# A helical minibinder on the surface of a cupin domain

The target is a cupin type-2 domain-containing protein from Streptosporangiaceae. The surface covered by the binder is assembled mainly from the two ends of the target chain: a strand near the N-terminus lies beside a C-terminal stretch of strand, loop and short helix, with another loop at the border. The binder, a 91-residue miniprotein, meets this surface with its second and fourth helices.

Target sequence: MTVSKGVDAPAIEFDGVTFRPLAVPSRGTKELAVWRAELPPGRTGAEHTVTREEVLLVVKGTVSGVIDGEPCVAGPGDVIIFPADTVGQFGNASHTEPVEFVCCTSAGVQGLVGDEKITPPWSV

Starting binder sequence: GLEEMEEFIEELEEYIEEEEKEGSLTPLRKLFFKLYLQAVKQLVPQPKKAKNSKNSEESKQKMLNRAQATFEVIVEQVERLKEKHEKAKKQ

In silico complex, binder last:
């Protein structure tokens, strides 16, 4: 597969966030995992740690977040850099507009939420 | 393959139901078990009305082959979660 069609990507719902795998091992990559995430108005995602560096390219709306206690804000075209082994939480403070971003990271990434380490199904 | 995925779905649904009935699942573990259940269900192809079945059959086989690797990762994650959950119940 040389082109992953976004319209064919399954939607995986987790904690009010919609994840769509785009370029992940099940869709033809070997080293990278790329997915789209959508946060409806007012949604804040789960606080978590990642085992591999992630970047979040904002496509629509404004992401508000915190990484290891440092606040960050990113709009369309901006990239948030989320280092491995840091604690992050990203949300959408708008009451009217959804947020969309594309996450890029290494295949094999795992997330830590509370005591649970998981492999996100949208990353495989 | 496909039969293996469907059996896993049924077994996981039964496991979640039994553990919920016992009241032993934490909210976070229940959330992750249900997340992986959703993910496996999405790997199982749902036939559409395909008029050109020859191309559809080849495309379907390629999708199933790619889904097998994802399925194996999900099975590993679910087994790890079950193991952790069962250990916590014994304490």
């Amino acid at each position: 597969m040389t082109v992953s069609k976004g319209v064919d990507a399954p939607a995986i719902e987790f904690d009010g966030v919609t994840f769509r795998p785009l370029a992940v091992p099940s869709r033809g990559t070997k080293e990278l995992a790329v997915w789209r995430a959508e946060l409806p108005p007012g949604r804040t995602g789960a606080e978590h740690t990642v085992t591999r560096e992630e970047v979040l390219l904002v496509v629509k709306g404004t992401v508000s977040g915190v990484i290891d206690g440092e606040p960050c804000v990113a709009g369309p075209g901006d990239v948030i850099i989320f280092p491995a082994d840091t604690v992050g939480q990203f949300g959408n403070a708008s009451h009217t507009e959804p947020v969309e971003f594309v996450c890029c990271t290494s295949a094999g990434v795992q997330g830590l939420v509370g005591d649970e380490k998981i492999t996100p199904p949208w990353s495989v | 393959g496909l039969e293996e995925m469907e059996e896993f779905i049924e077994e996981l649904e039964e496991y979640i139901e039994e553990e919920e009935k016992e009241g032993s699942l934490t909210p976070l573990r229940k959330l992750f078990f249900k997340l992986y259940l959703q993910a496996v269900k999405q790997l199982v192809p749902q036939p559409k009305k395909a008029k050109n079945s020859k191309n559809s059959e080849e495309s379907k086989q390629k999708m199933l082959n790619r889904a097998q690797a994802t399925f194996e990762v999900i099975v590993e994650q679910v087994e790890r979660l079950k193991e952790k959950h069962e250990k916590a119940k014994k304490q």

All structures and binding outcomes described here come from computational prediction, not from measurement. Each step mutates the running best, which is at first the starting binder.

## Helix 2 and its neighbours on helix 4

The variant with tyrosine in place of Arg29 and glycine in place of Ala39 is predicted to bind the target worse. Tyr29 still hydrogen-bonds to target Glu116 and rests against it, but cannot form arginine's salt bridge, although binder Arg80 gains one. Gly39 lacks the methyl group that met target Pro121. Binder Leu28 and Phe32 also lose target Val113, and binder Lys84 loses its hydrogen bond to the target's Asp115 backbone. Either mutation could be responsible.

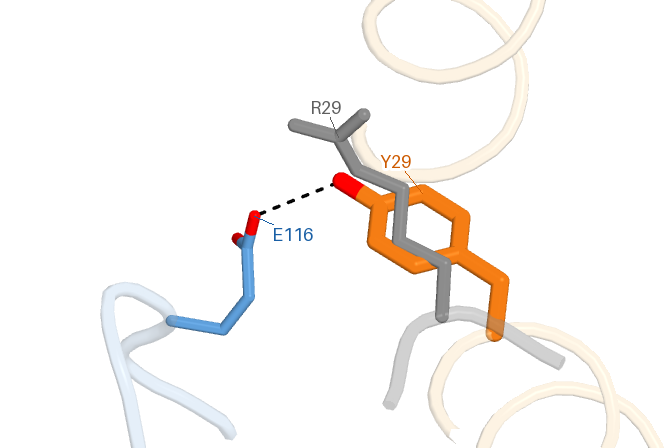
Tyrosine in place of Arg29 beside target Glu116, with the old side chain gray, the new one orange and the target blue. Here and below, any dashes link polar atoms that lie close in one sampled model; only those that persist from model to model count as bonds in the text.

Carrying serine in place of Phe32 and valine in place of Ala39, the design is predicted to be a far weaker binder than the running best. The phenyl ring lay among target Phe14, Val113, Glu116 and Ile118, while Ala39 sat against target Pro121. The variant cannot be placed reliably on the target. A small polar serine may leave a greasy patch uncovered, or valine may crowd the proline.

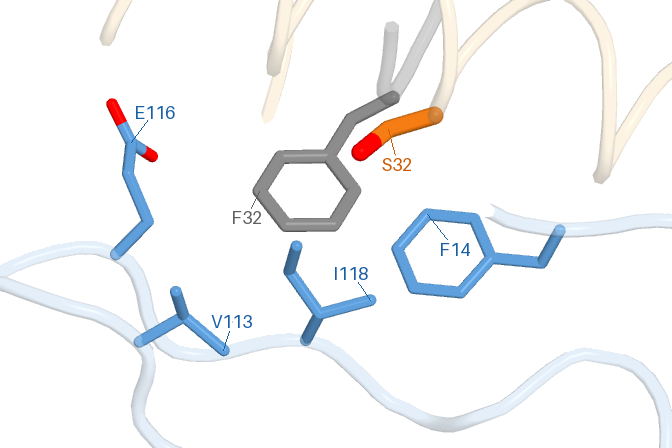
Serine in place of Phe32, with target Phe14, Val113, Glu116 and Ile118.

As a variant of the running best, glutamate in place of Gln38 with histidine in place of Arg66 is computed to be a much weaker binder. Gln38 leaned on target Ile12 and hydrogen-bonded to the target's Glu13 backbone, and Arg66 lay against target Ser26. No dependable binding geometry emerges. Glutamate cannot donate a hydrogen bond and brings negative charge near an acidic residue, a plausible cost that cannot be separated from the histidine's effect.

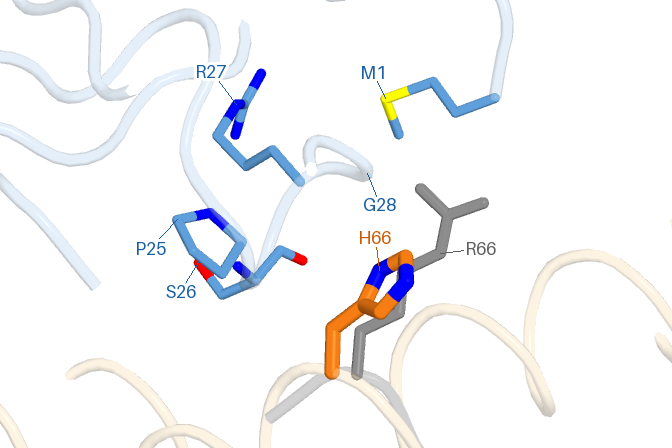
Histidine in place of Arg66, overlaid on the earlier design's pose, near target Met1 and Pro25 to Gly28.

When you put leucine in place of Arg29 and asparagine in place of Val73, predicted affinity for the target falls steeply. Leucine cannot pair with the charge of target Glu116, and asparagine puts a polar amide where valine grazed target Thr119 and Val124. The variant's position on the target is uncertain. Both unsuccessful replacements of Arg29 remove its charge, which suggests that the salt bridge matters, though neither is tested alone.

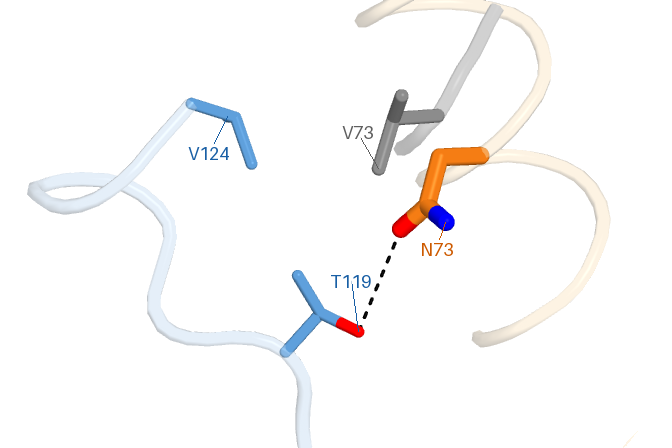
Asparagine in place of Val73, with target Thr119 and Val124.

The variant with tyrosine in place of Gln38 is predicted to bind the target far worse. No trustworthy arrangement of the complex is found, and this time a single mutation accounts for the loss. Glutamine's slender chain fits against target Ile12 while its amide bonds to the target's Glu13 backbone. A bulky, rigid ring probably cannot do both.

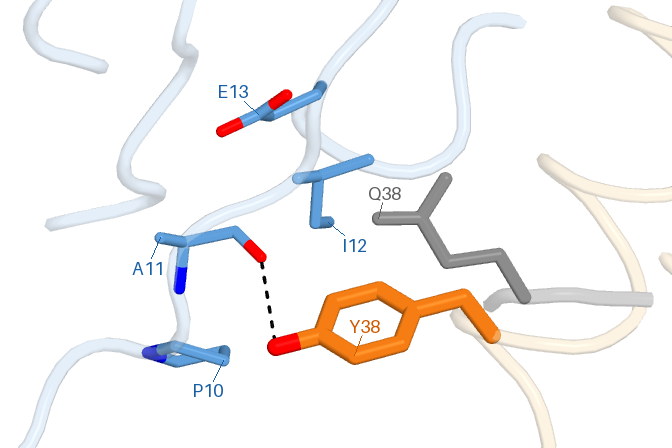
Tyrosine in place of Gln38, along target Pro10 to Glu13.

Carrying phenylalanine in place of Leu28 and glutamine in place of Arg66, the design is expected to bind much more weakly than the running best. Leu28 touched target Val113, and Arg66 reached target Ser26. The new contacts are unknown because the variant has no well-defined placement. The larger ring may fit poorly against the valine, but the two mutations cannot be told apart.

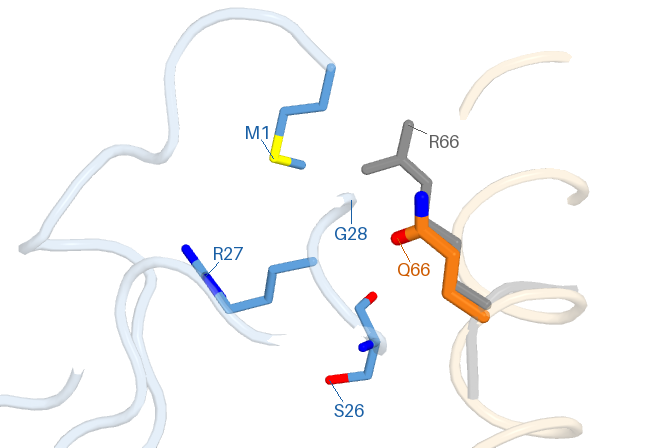
Glutamine in place of Arg66, superimposed on the earlier design's pose, near target Met1, Ser26, Arg27 and Gly28.

As a variant of the running best, isoleucine in place of Leu28 with arginine in place of Gln42 is predicted to be a far weaker binder. Again the complex is too uncertain to read. Isoleucine branches closer to the helix backbone and may meet target Val113 differently. Arginine puts a long, charged chain where glutamine hydrogen-bonded to the target's Ala11 backbone, between nonpolar Pro10 and Ile12. Either could disturb the fit.

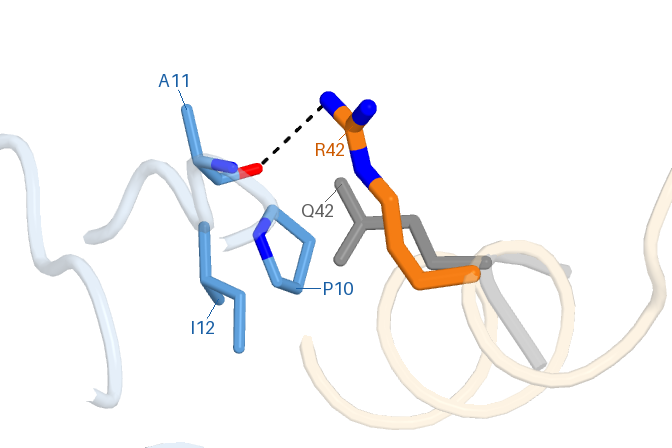
Arginine in place of Gln42, with target Pro10, Ala11 and Ile12.

When you put alanine in place of Leu31, computed affinity for the target rises. Leucine lay against target Phe14, whereas alanine only brushes it, so the contacts do not explain the gain. Perhaps the smaller side chain, which also favors helix formation, lets helix 2 settle more comfortably. Ala31 enters the running best.

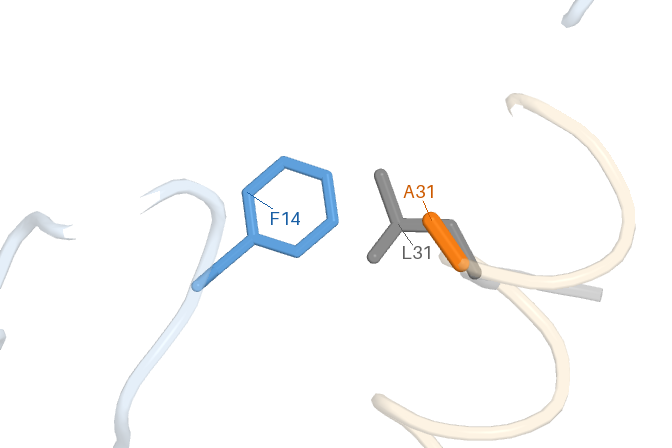
Alanine in place of Leu31, beside target Phe14.

## Helix 4 along the target's C-terminal stretch

The variant with phenylalanine in place of Gln77 is predicted to bind the target much worse. Glutamine hydrogen-bonded to both the backbone and the side chain of target Thr119. The ring still touches that threonine but offers neither bond, and binder Tyr36 loses its contact with target Pro121. Nonpolar bulk appears to be a poor substitute for an amide here.

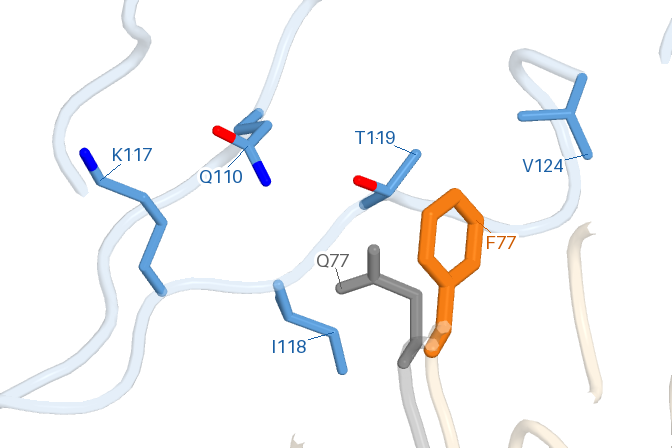
Phenylalanine in place of Gln77, with target Gln110, Lys117, Ile118, Thr119 and Val124.

Carrying lysine in place of Arg80, the design is predicted to bind about as well as the running best. Arginine hydrogen-bonds to the backbone of target Lys117, while the shorter lysine makes no lasting contact. That bond seems to contribute little as long as the position stays positively charged. With nothing gained, Arg80 stays.

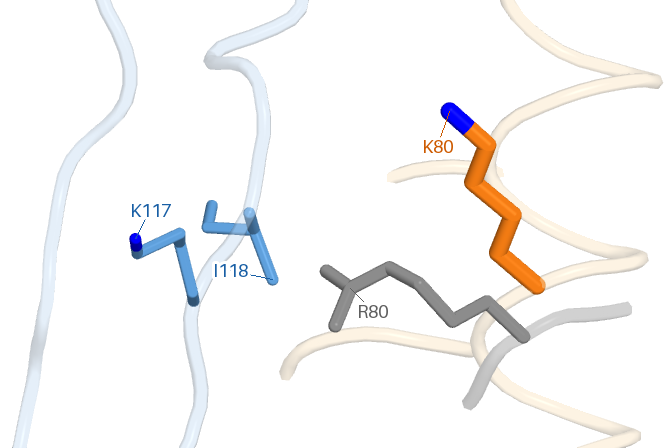
Lysine in place of Arg80, near target Lys117 and Ile118.

As a variant of the running best, glutamate in place of Ser59 with alanine in place of Thr70 is computed to be a stronger binder. Threonine only skimmed target Ser26 and Val124, but alanine nestles against the valine. Glu59 just reaches target Met1, where serine had no regular partner. Binder Gln42 also gains contact with target Pro10, and binder Arg66 with target Gly28. A smaller residue at position 70 may allow a closer approach, though the credit belongs to the pair. Both mutations are kept.

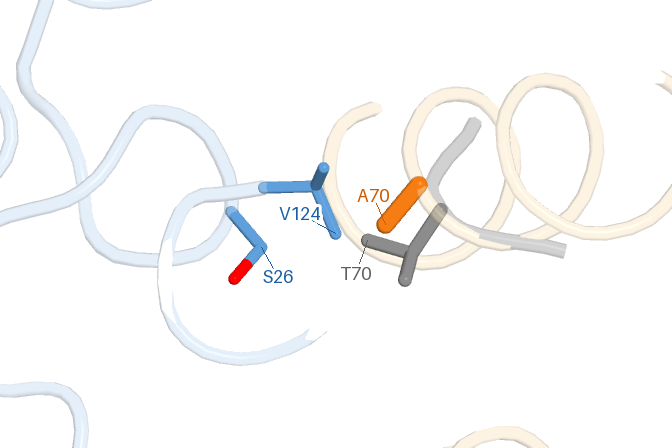
Alanine in place of Thr70, with target Ser26 and Val124.

## The nonpolar patches facing helix 2

When you put valine in place of Gln42 and lysine in place of Ala67, predicted affinity for the target rises. Valine gives up the hydrogen bond to the target's Ala11 backbone, keeps the contact with target Pro10 and adds target Ile12. A compact hydrocarbon plausibly suits these neighbours better than a long polar chain. Neither residue at position 67 engages the target, so valine is the likelier cause, although it is not tested alone. Both are carried forward.

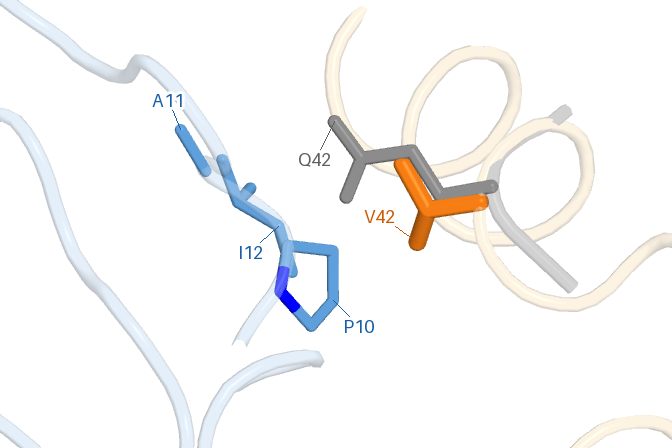
Valine in place of Gln42, against target Pro10, Ala11 and Ile12.

The variant with isoleucine in place of Phe32 is predicted to bind the target better. Isoleucine keeps the ring's contacts with target Glu116 and Ile118 but leaves target Phe14 and Val113. Binder Lys84 also loses a salt bridge to target Asp115 and its close packing against Glu116. These losses do not account for the improvement. Taken with the serine variant, the result suggests that this site suits a hydrophobic side chain of moderate size. Ile32 is retained.

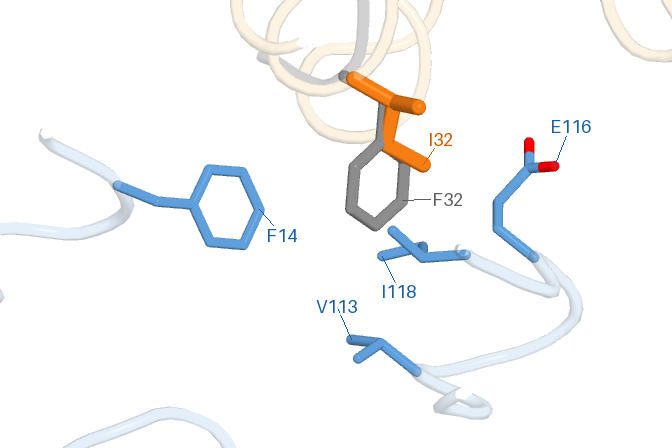
Isoleucine in place of Phe32, with target Phe14, Val113, Glu116 and Ile118.

## The rim of the interface and helix 1

Carrying leucine in place of Glu22 and asparagine in place of Arg66, the design is expected to be no different a binder from the running best. Position 22 stays clear of the target. Asn66 keeps target Ser26 and lets go of Gly28, while binder Ala70 picks up Ser26. Arginine thus seems dispensable in this setting, so the earlier losses with histidine and glutamine may owe much to their accompanying mutations. Neither change is adopted.

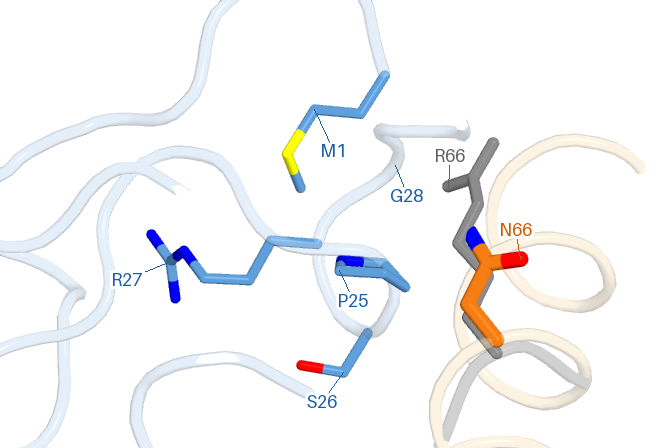
Asparagine in place of Arg66, near target Met1 and Pro25 to Gly28.

As a variant of the running best, glutamine in place of Met63 with alanine in place of Lys90 is predicted to be about equally effective. Neither original side chain holds onto the target. Gln63 makes only glancing contact with target Met1, and Ala90 makes none, consistent with both positions lying outside the main interface. The running best is unchanged.

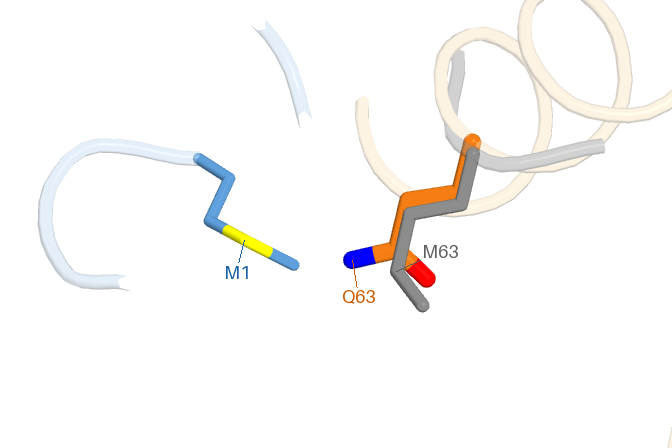
Glutamine in place of Met63, near target Met1.

When you put tryptophan in place of Phe8, computed affinity for the target holds. This position on helix 1 is away from the target with either ring, so the larger one presumably has nothing to gain there. Phe8 remains.

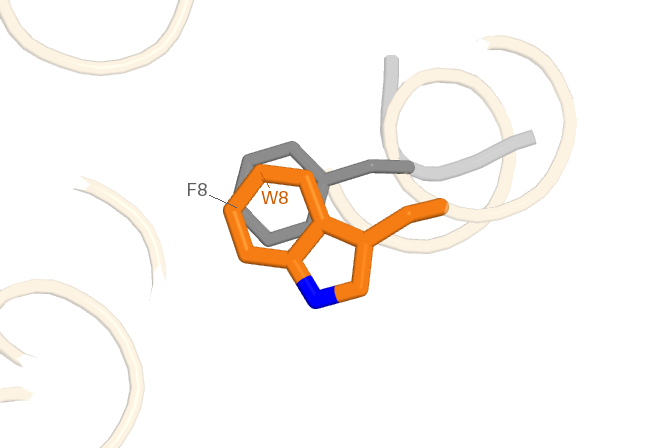
Tryptophan in place of Phe8, with no target residue close enough to show.

## What this surface asks of a binder

The best design overall carries Ala31, Ile32, Val42, Glu59, Lys67 and Ala70. It is predicted to bind far better than the starting binder, and its interface is modelled with confidence.

Final binder sequence: GLEEMEEFIEELEEYIEEEEKEGSLTPLRKAIFKLYLQAVKVLVPQPKKAKNSKNSEEEKQKMLNRKQAAFEVIVEQVERLKEKHEKAKKQ

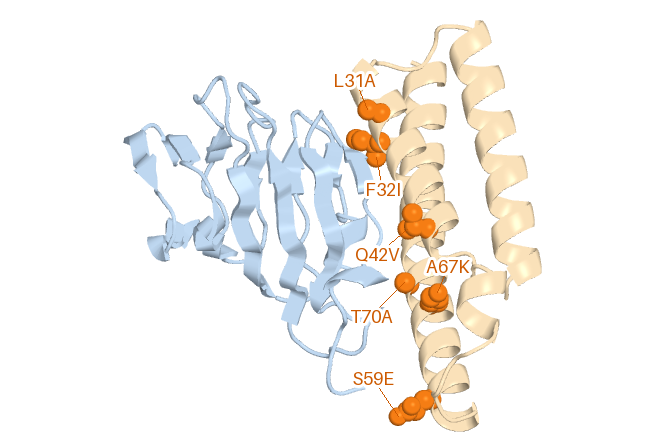
The final complex, with the target pale blue, the binder pale orange and the side chains that differ from the start as orange spheres.

The predictions favor small and medium nonpolar side chains over the target's hydrophobic patches. On the binder, Ile32 covers target Ile118 and Glu116, Val42 meets target Pro10 and Ile12, and Leu28 meets target Val113. Alanine suits position 31, position 39 against target Pro121, and position 70 against target Val124. Binder Leu35, never varied, bridges target Phe14, Pro121 and Trp122.

Around this core, the predictions favor well-placed polar groups. The binder's Gln38 amide bonds to the target's Glu13 backbone, and its Gln77 amide to target Thr119. Binder Tyr36, also untested, bonds to that threonine's backbone, while positively charged Arg29 and Lys84 pair with target Glu116. Binder positions 66 and 80 tolerate at least one polar substitute each, and positions 8, 22, 63 and 90 show little influence.

The clearest changes to avoid are aromatic rings in place of Gln38 or Gln77. Evidence from paired mutations also cautions, less firmly, against removing the charge at position 29, placing serine at 32 or arginine at 42, and altering Leu28 or Ala39.